The starting design was an 81-residue helical minibinder against a TipAS antibiotic-recognition domain-containing protein from Mycolicibacterium. The structures and effects described here came from structure prediction, and no binding was measured.

Target sequence: MLESSDANPGVPTVNASEAITLYLEHYPGRNDAEFLARYGADHTPAAEQLVRELLAEAMTVQPDWTRMSLNDAGDHVQSVMHERHPELSAEALASIGNYYTYLMR

Starting design: SKELMEFLKRRLAELRSNSGFTVEELEEMLEEVEGLKEEIEQDEENIDELEVAYNRVIPTIYKDAQLARKAAREAAEAAGQ

Folding the sequences together gives this model.
């Protein structure tokens, strides 16, 4: 319940859903300039690390490939990530699904 | 480089900690990681591409193993074994 992000209202807090969505906005293209503009030099490394950790976790999800198409697997990954991280928005989950299906295509 | 090795070590430790993988699957992952290490040392400054390559290796090995076990099971059933 208590959000650690409110300890200093003048310091931007990295929201995972926003960071993932922005990081992946043009994927498979990069979005470095907009990401840096949003988080600044001081906070971009932490925001990138948060995104990379969540994407790496998504890639560890193990769909049943004997029964799932690629798109089914992408949907399954979204469901598992939502269950594990209920705070993730639908937009972030869709971005994660697109990341997964692109890599596994 | 040292950054690549630390990243790979961290990911392998996470897989071991959360693992439902067999020893055979982990060994295949390590072999793929070693092969990627050789290729990626040429592009060391591009850490994002390294991470993407790593993120693909493990689930691809899992997918291939799953399908191979299914194929082996179906072949054994067809042979009456």

The binder met the target through its third helix. At one end, binder Asp48 and Glu51 formed salt bridges with target Arg52. In the middle, binder Asn55, Arg56 and Pro59 lay against a largely hydrophobic helical surface made of target Ala56, Met59, Tyr99, Leu103 and Met104. At the other end, binder Tyr62, Lys63, Gln66, Leu67 and Lys70 followed the target loop around Trp65. Each round mutated the best design so far, called the parent, and was compared with it.

## Round 1: Y62E

With Y62E, the predicted affinity for the target fell sharply. Binder Tyr62 had rested against target Gln62 and Trp65, whereas the variant could not be placed reliably on the target. Glutamate may have been a poor fit because it brought negative charge to a loop that already carried target Asp64.

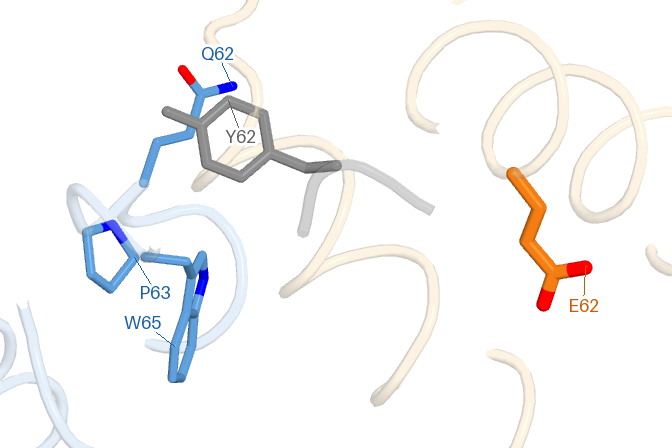
Y62E laid onto the parent's pose near target Gln62, Pro63 and Trp65, with the old side chain gray, the new one orange and target residues blue. In every panel, a dashed line is a polar contact in that particular model; the text follows the consensus of the predictions, so the two can differ.

## Round 2: L67R+K70N

Modelling L67R+K70N suggested poorer binding. Binder Leu67 had touched both target Trp65 and Thr66, but arginine kept only Trp65. Binder Asn70 contacted target Thr66 much as lysine had. The lost contact pointed toward position 67, although this pair alone could not separate the two mutations.

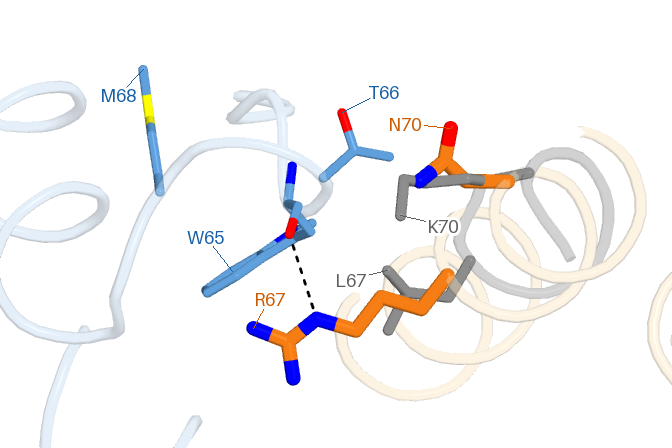
L67R+K70N beside target Trp65, Thr66 and Met68.

## Round 3: Q66A

Between the parent and the Q66A variant, neither was clearly the better predicted binder. Binder Gln66 had hydrogen-bonded to the backbone of target Pro63, Trp65 and Thr66 and leaned on Asp64 and Trp65. Alanine only grazed target Thr66. Those bonds apparently added little net benefit, perhaps because water could satisfy the same groups. The parent was kept.

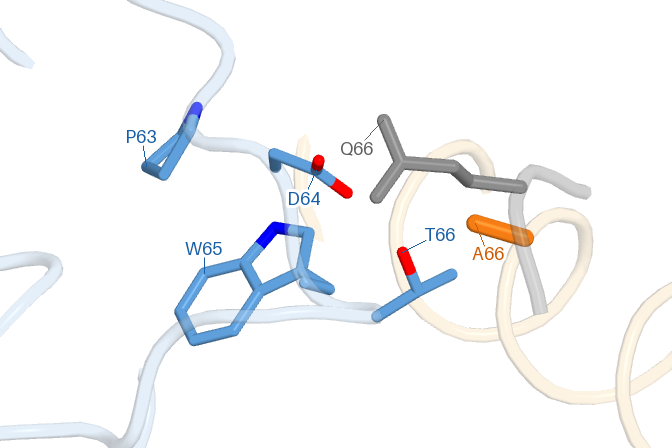
Q66A beside the target loop from Pro63 to Thr66.

## Round 4: R56D

With R56D, predicted affinity dropped steeply. Binder Arg56 had lain against target Leu103, and with aspartate no dependable pose emerged. The long hydrocarbon stem of arginine can cover a leucine, while aspartate would probably hold its charge close to that nonpolar surface.

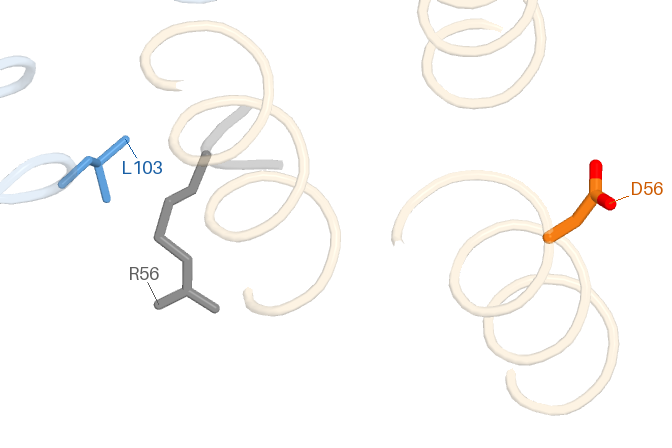
R56D laid onto the parent's pose beside target Leu103.

## Round 5: N55D+K70L

Modelling N55D+K70L suggested much poorer binding, and the complex became uncertain. Binder Asn55 had contacted target Ala56 and Met59 and hydrogen-bonded to Tyr99, while binder Lys70 had touched target Thr66. Burying a charge at position 55 was a plausible cause, but neither mutation was tested alone.

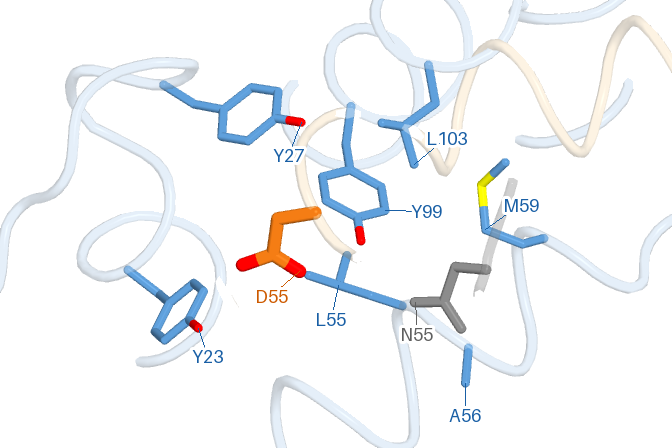
N55D laid onto the parent's pose near target Ala56, Met59, Tyr99 and Leu103.

## Round 6: L15M+T60E

Of the parent and the L15M+T60E variant, the better predicted binder was the parent, by far. Binder Leu15, in the first helix, had no stable target contact, and binder Thr60 only brushed target Met104. Even so, the variant had no reliable pose. Such sparse contacts did not explain the loss or show which mutation caused it.

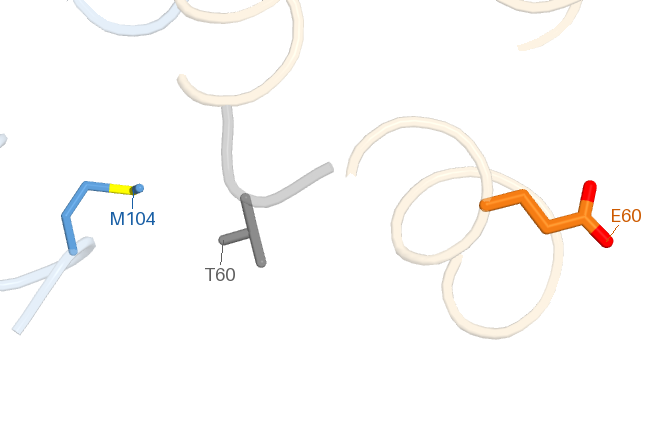
T60E laid onto the parent's pose beside target Met104.

## Round 7: Y62R

With Y62R, predicted affinity rose, and the variant became the parent. Binder Arg62 kept tyrosine's contact with target Gln62 but gave up Trp65. Binder Gln66 lost its contact with target Asp64 and its bond to the Thr66 backbone, and binder Arg16 came near the like-charged target Arg105.

These changes did not account for the gain. Taken with Y62E, the result suggested that positive charge suited this position better than negative charge, and that the aromatic ring was dispensable.

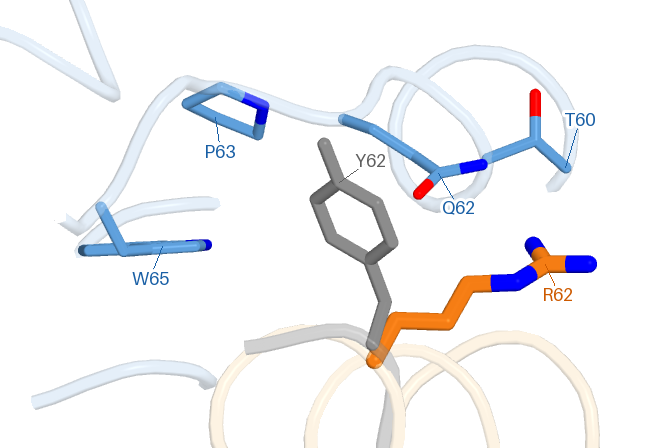
Y62R among target Thr60, Gln62, Pro63 and Trp65.

## Round 8: K63R

Modelling K63R suggested much weaker binding. Binder Lys63 lay against target Trp65 and Met104 in this parent. Arginine kept both contacts and added a hydrogen bond to the Met104 backbone, so the contacts gave no reason for the decline. Its broad guanidinium group may have fitted less comfortably than lysine's slim tip.

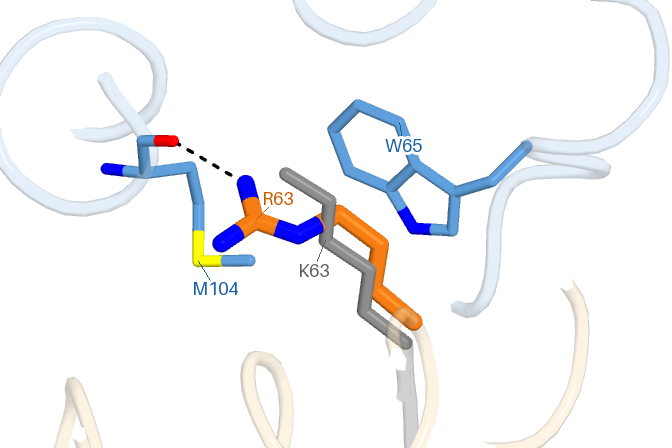
K63R beside target Trp65 and Met104.

## Round 9: I47Y

Of the parent and the I47Y variant, the better predicted binder was the variant, by a wide margin, and it became the new parent. Position 47 sat near the start of the binder's third helix, where neither isoleucine nor tyrosine held a steady target contact. The contacts left the gain unexplained, though an effect on the helix's own shape or packing was possible.

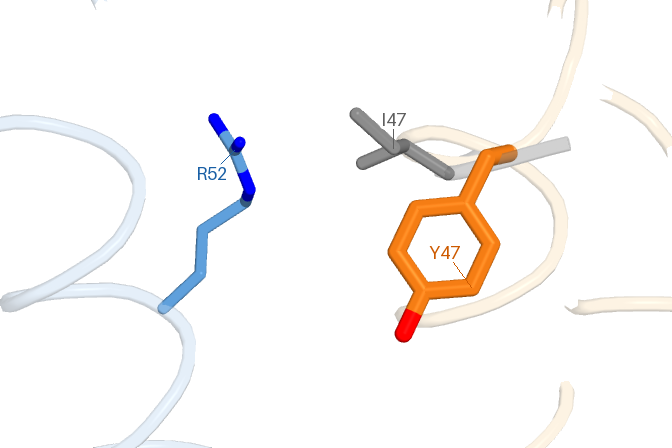
I47Y near target Arg52.

## Round 10: Q66I

With Q66I, predicted affinity fell a long way. Isoleucine still touched target Trp65 but could not make glutamine's bonds to the Pro63 and Trp65 backbone, and binder Leu67 lost target Thr66. Since alanine had been tolerated, the missing bonds were an unlikely cause. More probably, the branched side chain sat awkwardly against the loop.

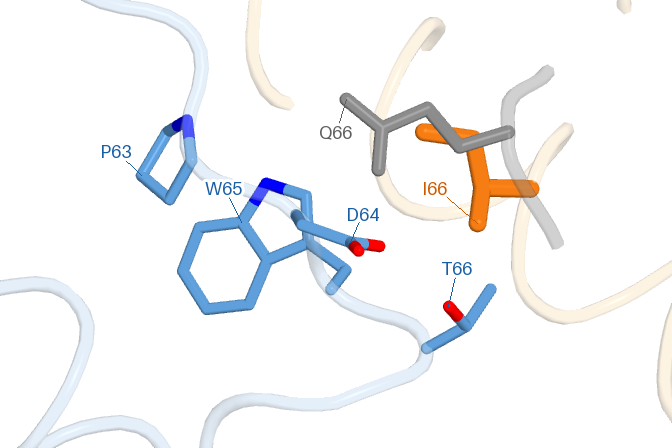
Q66I beside the target loop from Pro63 to Thr66.

## Round 11: R56L

Modelling R56L suggested essentially unchanged binding, and the parent stayed. Leucine preserved the contact with target Leu103. It gave up arginine's hydrogen bond to that residue's backbone, but also removed a positive charge from beside target Arg105. Alongside R56D, this implied that binder position 56 mainly needed to supply nonpolar surface.

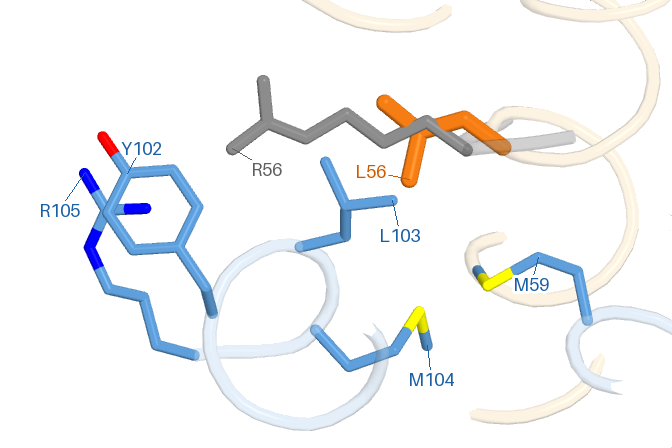
R56L near target Tyr102, Leu103, Met104 and Arg105.

## Round 12: L67S

Of the parent and the L67S variant, the parent was much the better predicted binder. Binder Leu67 had covered target Trp65 and Thr66, whereas serine held neither and the binder shifted on the target. Serine is polar and forms helices poorly, and either property could have mattered beyond the lost contacts.

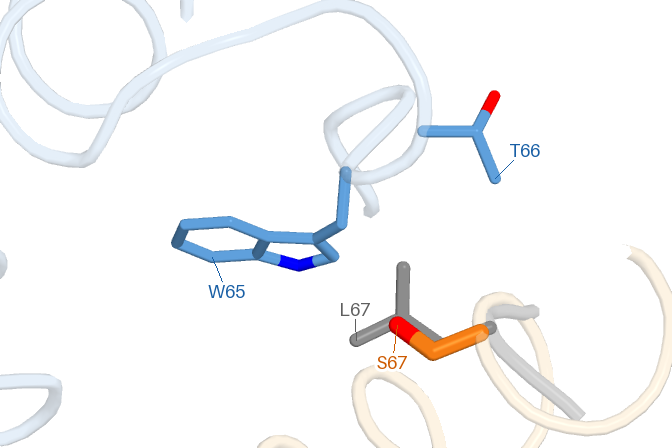
L67S beside target Trp65 and Thr66.

## Round 13: Q66E

With Q66E, predicted affinity fell heavily and the pose became unreliable. Binder Gln66 had donated hydrogen bonds to the backbone of target Pro63 and Trp65. Glutamate has nearly the same shape, but would face those carbonyl oxygens and nearby target Asp64 with a negative charge. That was probably worse than leaving the space empty, as alanine had.

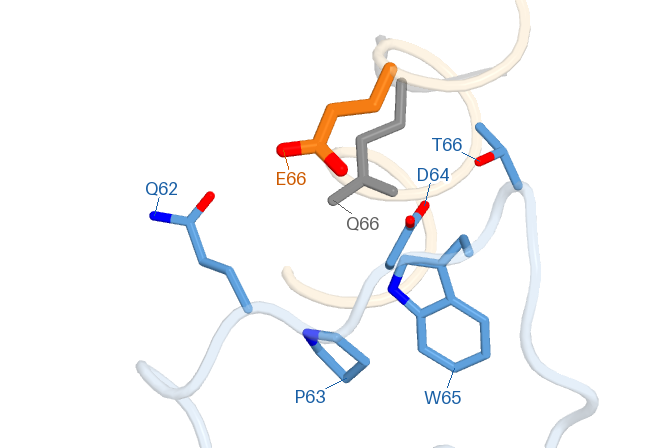
Q66E laid onto the parent's pose beside the target loop from Gln62 to Thr66.

## Round 14: K70N

Modelling K70N suggested about the same binding, so it was not adopted. Asparagine touched target Thr66 as lysine had. Elsewhere, binder Arg62 lost target Gln62, and binder Asp48 approached the like-charged target Glu48. Tolerance of this mutation made L67R the likelier source of the loss in round 2, although the parents differed.

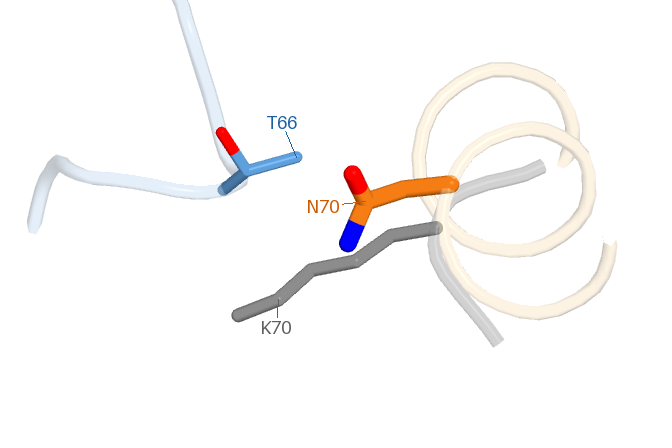
K70N beside target Thr66.

## Round 15: E51F+P59L

Of the parent and the E51F+P59L variant, the better predicted binder was the variant, and both mutations were carried forward. Binder Glu51 had by now only skimmed target Arg52 and Ala56, whereas phenylalanine settled against target Leu55, Ala56, Met59 and Tyr99. Binder Pro59 had touched only target Met104, while leucine also reached Tyr100 and Leu103.

Binder Glu44 gained a salt bridge to target Arg52, despite nearing target Glu48, and binder Asp48 gained a hydrogen bond to target Tyr23. Binder Arg56 lost its bond to the target Leu103 backbone. Fuller coverage of the hydrophobic surface probably helped, as might removing a proline from mid-helix, but the credit could not be divided between the mutations.

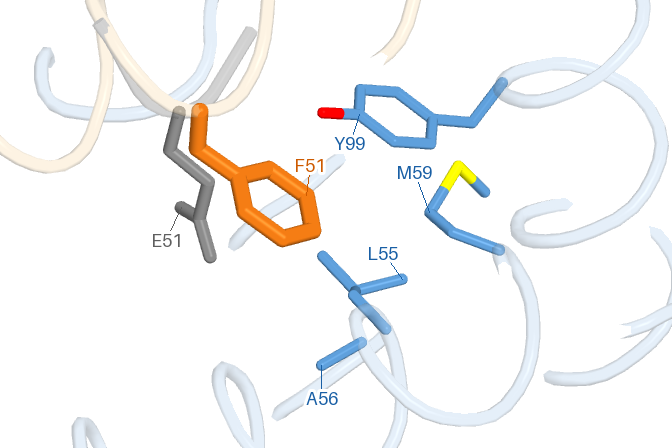
E51F against target Leu55, Ala56, Met59 and Tyr99, with the old binder laid onto the new pose.

## Round 16: Q66P

With Q66P, predicted affinity stayed about where it was, and the parent was retained. Proline lost glutamine's bonds to the loop backbone and its contact with target Trp65, only just reaching Thr66. Binder Val52 also lost target Tyr99, and binder Arg62 lost a bond to the target Met59 backbone. Like alanine, proline may have been compact enough to avoid crowding the loop.

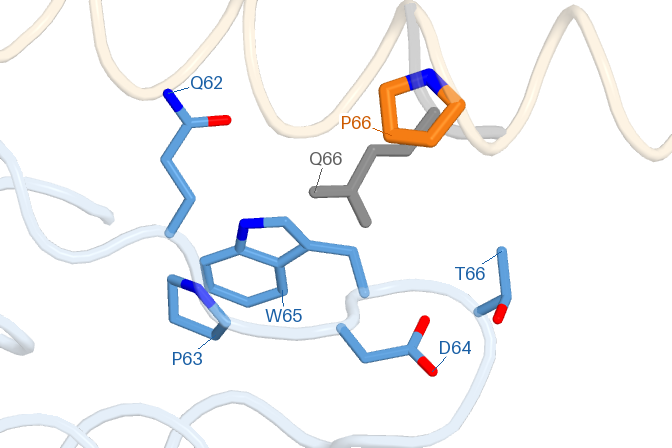
Q66P beside the target loop from Gln62 to Thr66.

## Round 17: N55L+K63S

Modelling N55L+K63S suggested far poorer binding. Binder Leu55 kept asparagine's contact with target Met59 and added Leu103, while binder Ser63 kept target Trp65 but lost Met104. Binder Glu44 moved away from target Glu48 and lost its salt bridge to Arg52, and binder Asp48 no longer rested on target Tyr23. The interface had changed well beyond the mutated sites, and either mutation could have been responsible.

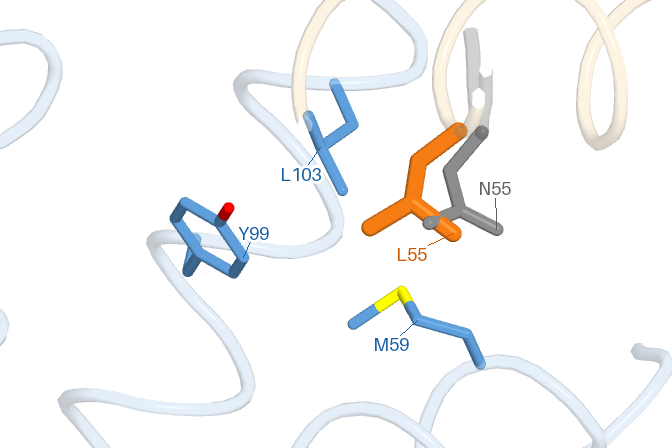
N55L near target Met59, Tyr99 and Leu103.

## Round 18: R16Y+L67A

Between the parent and the R16Y+L67A variant, neither was the better predicted binder, and the parent stood. Binder Arg16 had hydrogen-bonded to the backbone of target Arg105, which tyrosine scarcely reached. Binder Ala67 lost leucine's contacts with target Trp65 and Thr66. Alanine may have supported the helix better than serine had, though Tyr16 or the stronger parent could also have masked a cost.

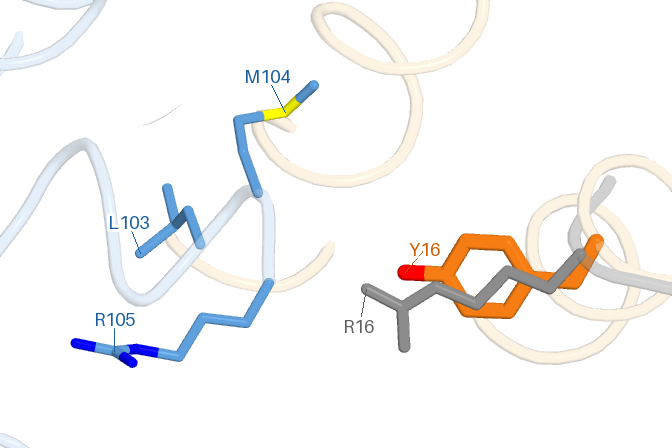
R16Y near target Leu103, Met104 and Arg105.

## The final design

The best design was the round 15 variant, carrying I47Y+E51F+P59L+Y62R. It was predicted to bind far better than the start, with a confidently modelled interface in which binder Tyr47 rested against target Arg52.

Final design: SKELMEFLKRRLAELRSNSGFTVEELEEMLEEVEGLKEEIEQDEENYDELFVAYNRVILTIRKDAQLARKAAREAAEAAGQ

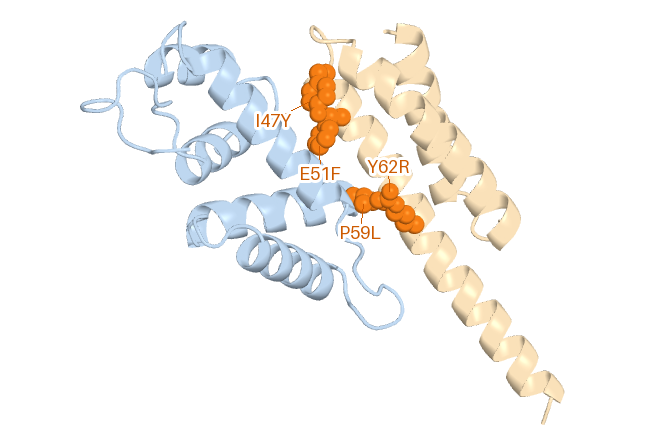
The final complex, with the target pale blue, the binder pale orange and the side chains that differ from the start as orange spheres.

## What the predictions favored

The predictions favored a helix that covered the target's hydrophobic surface from Leu55 and Met59 across to Tyr99, Leu103 and Met104. Binder Phe51 and Leu59, tested only together, supplied this cover with Val52, while position 56 accepted arginine or leucine. Around target Arg52, the preferred design had Tyr47 and the acidic Glu44 and Asp48, although those two acids were never varied.

Along the target's Trp65 loop, the favored binder residues were arginine at 62 and lysine at 63. Position 66 accepted glutamine, alanine or proline, and position 70 lysine or asparagine. Leucine was the safest choice at 67, with alanine tolerated in one paired change. Asn55 was best left in place, since both variants that replaced it fared badly, though each carried a second mutation.

The predictions argued against acidic residues at binder positions 56, 62 and 66, and less certainly at 55 and 60. They also disfavored arginine at 63, isoleucine at 66, and serine or probably arginine at 67. Hydrogen bonds to the target backbone were a poor guide, since some were lost at no predicted cost and one was gained in a much poorer design.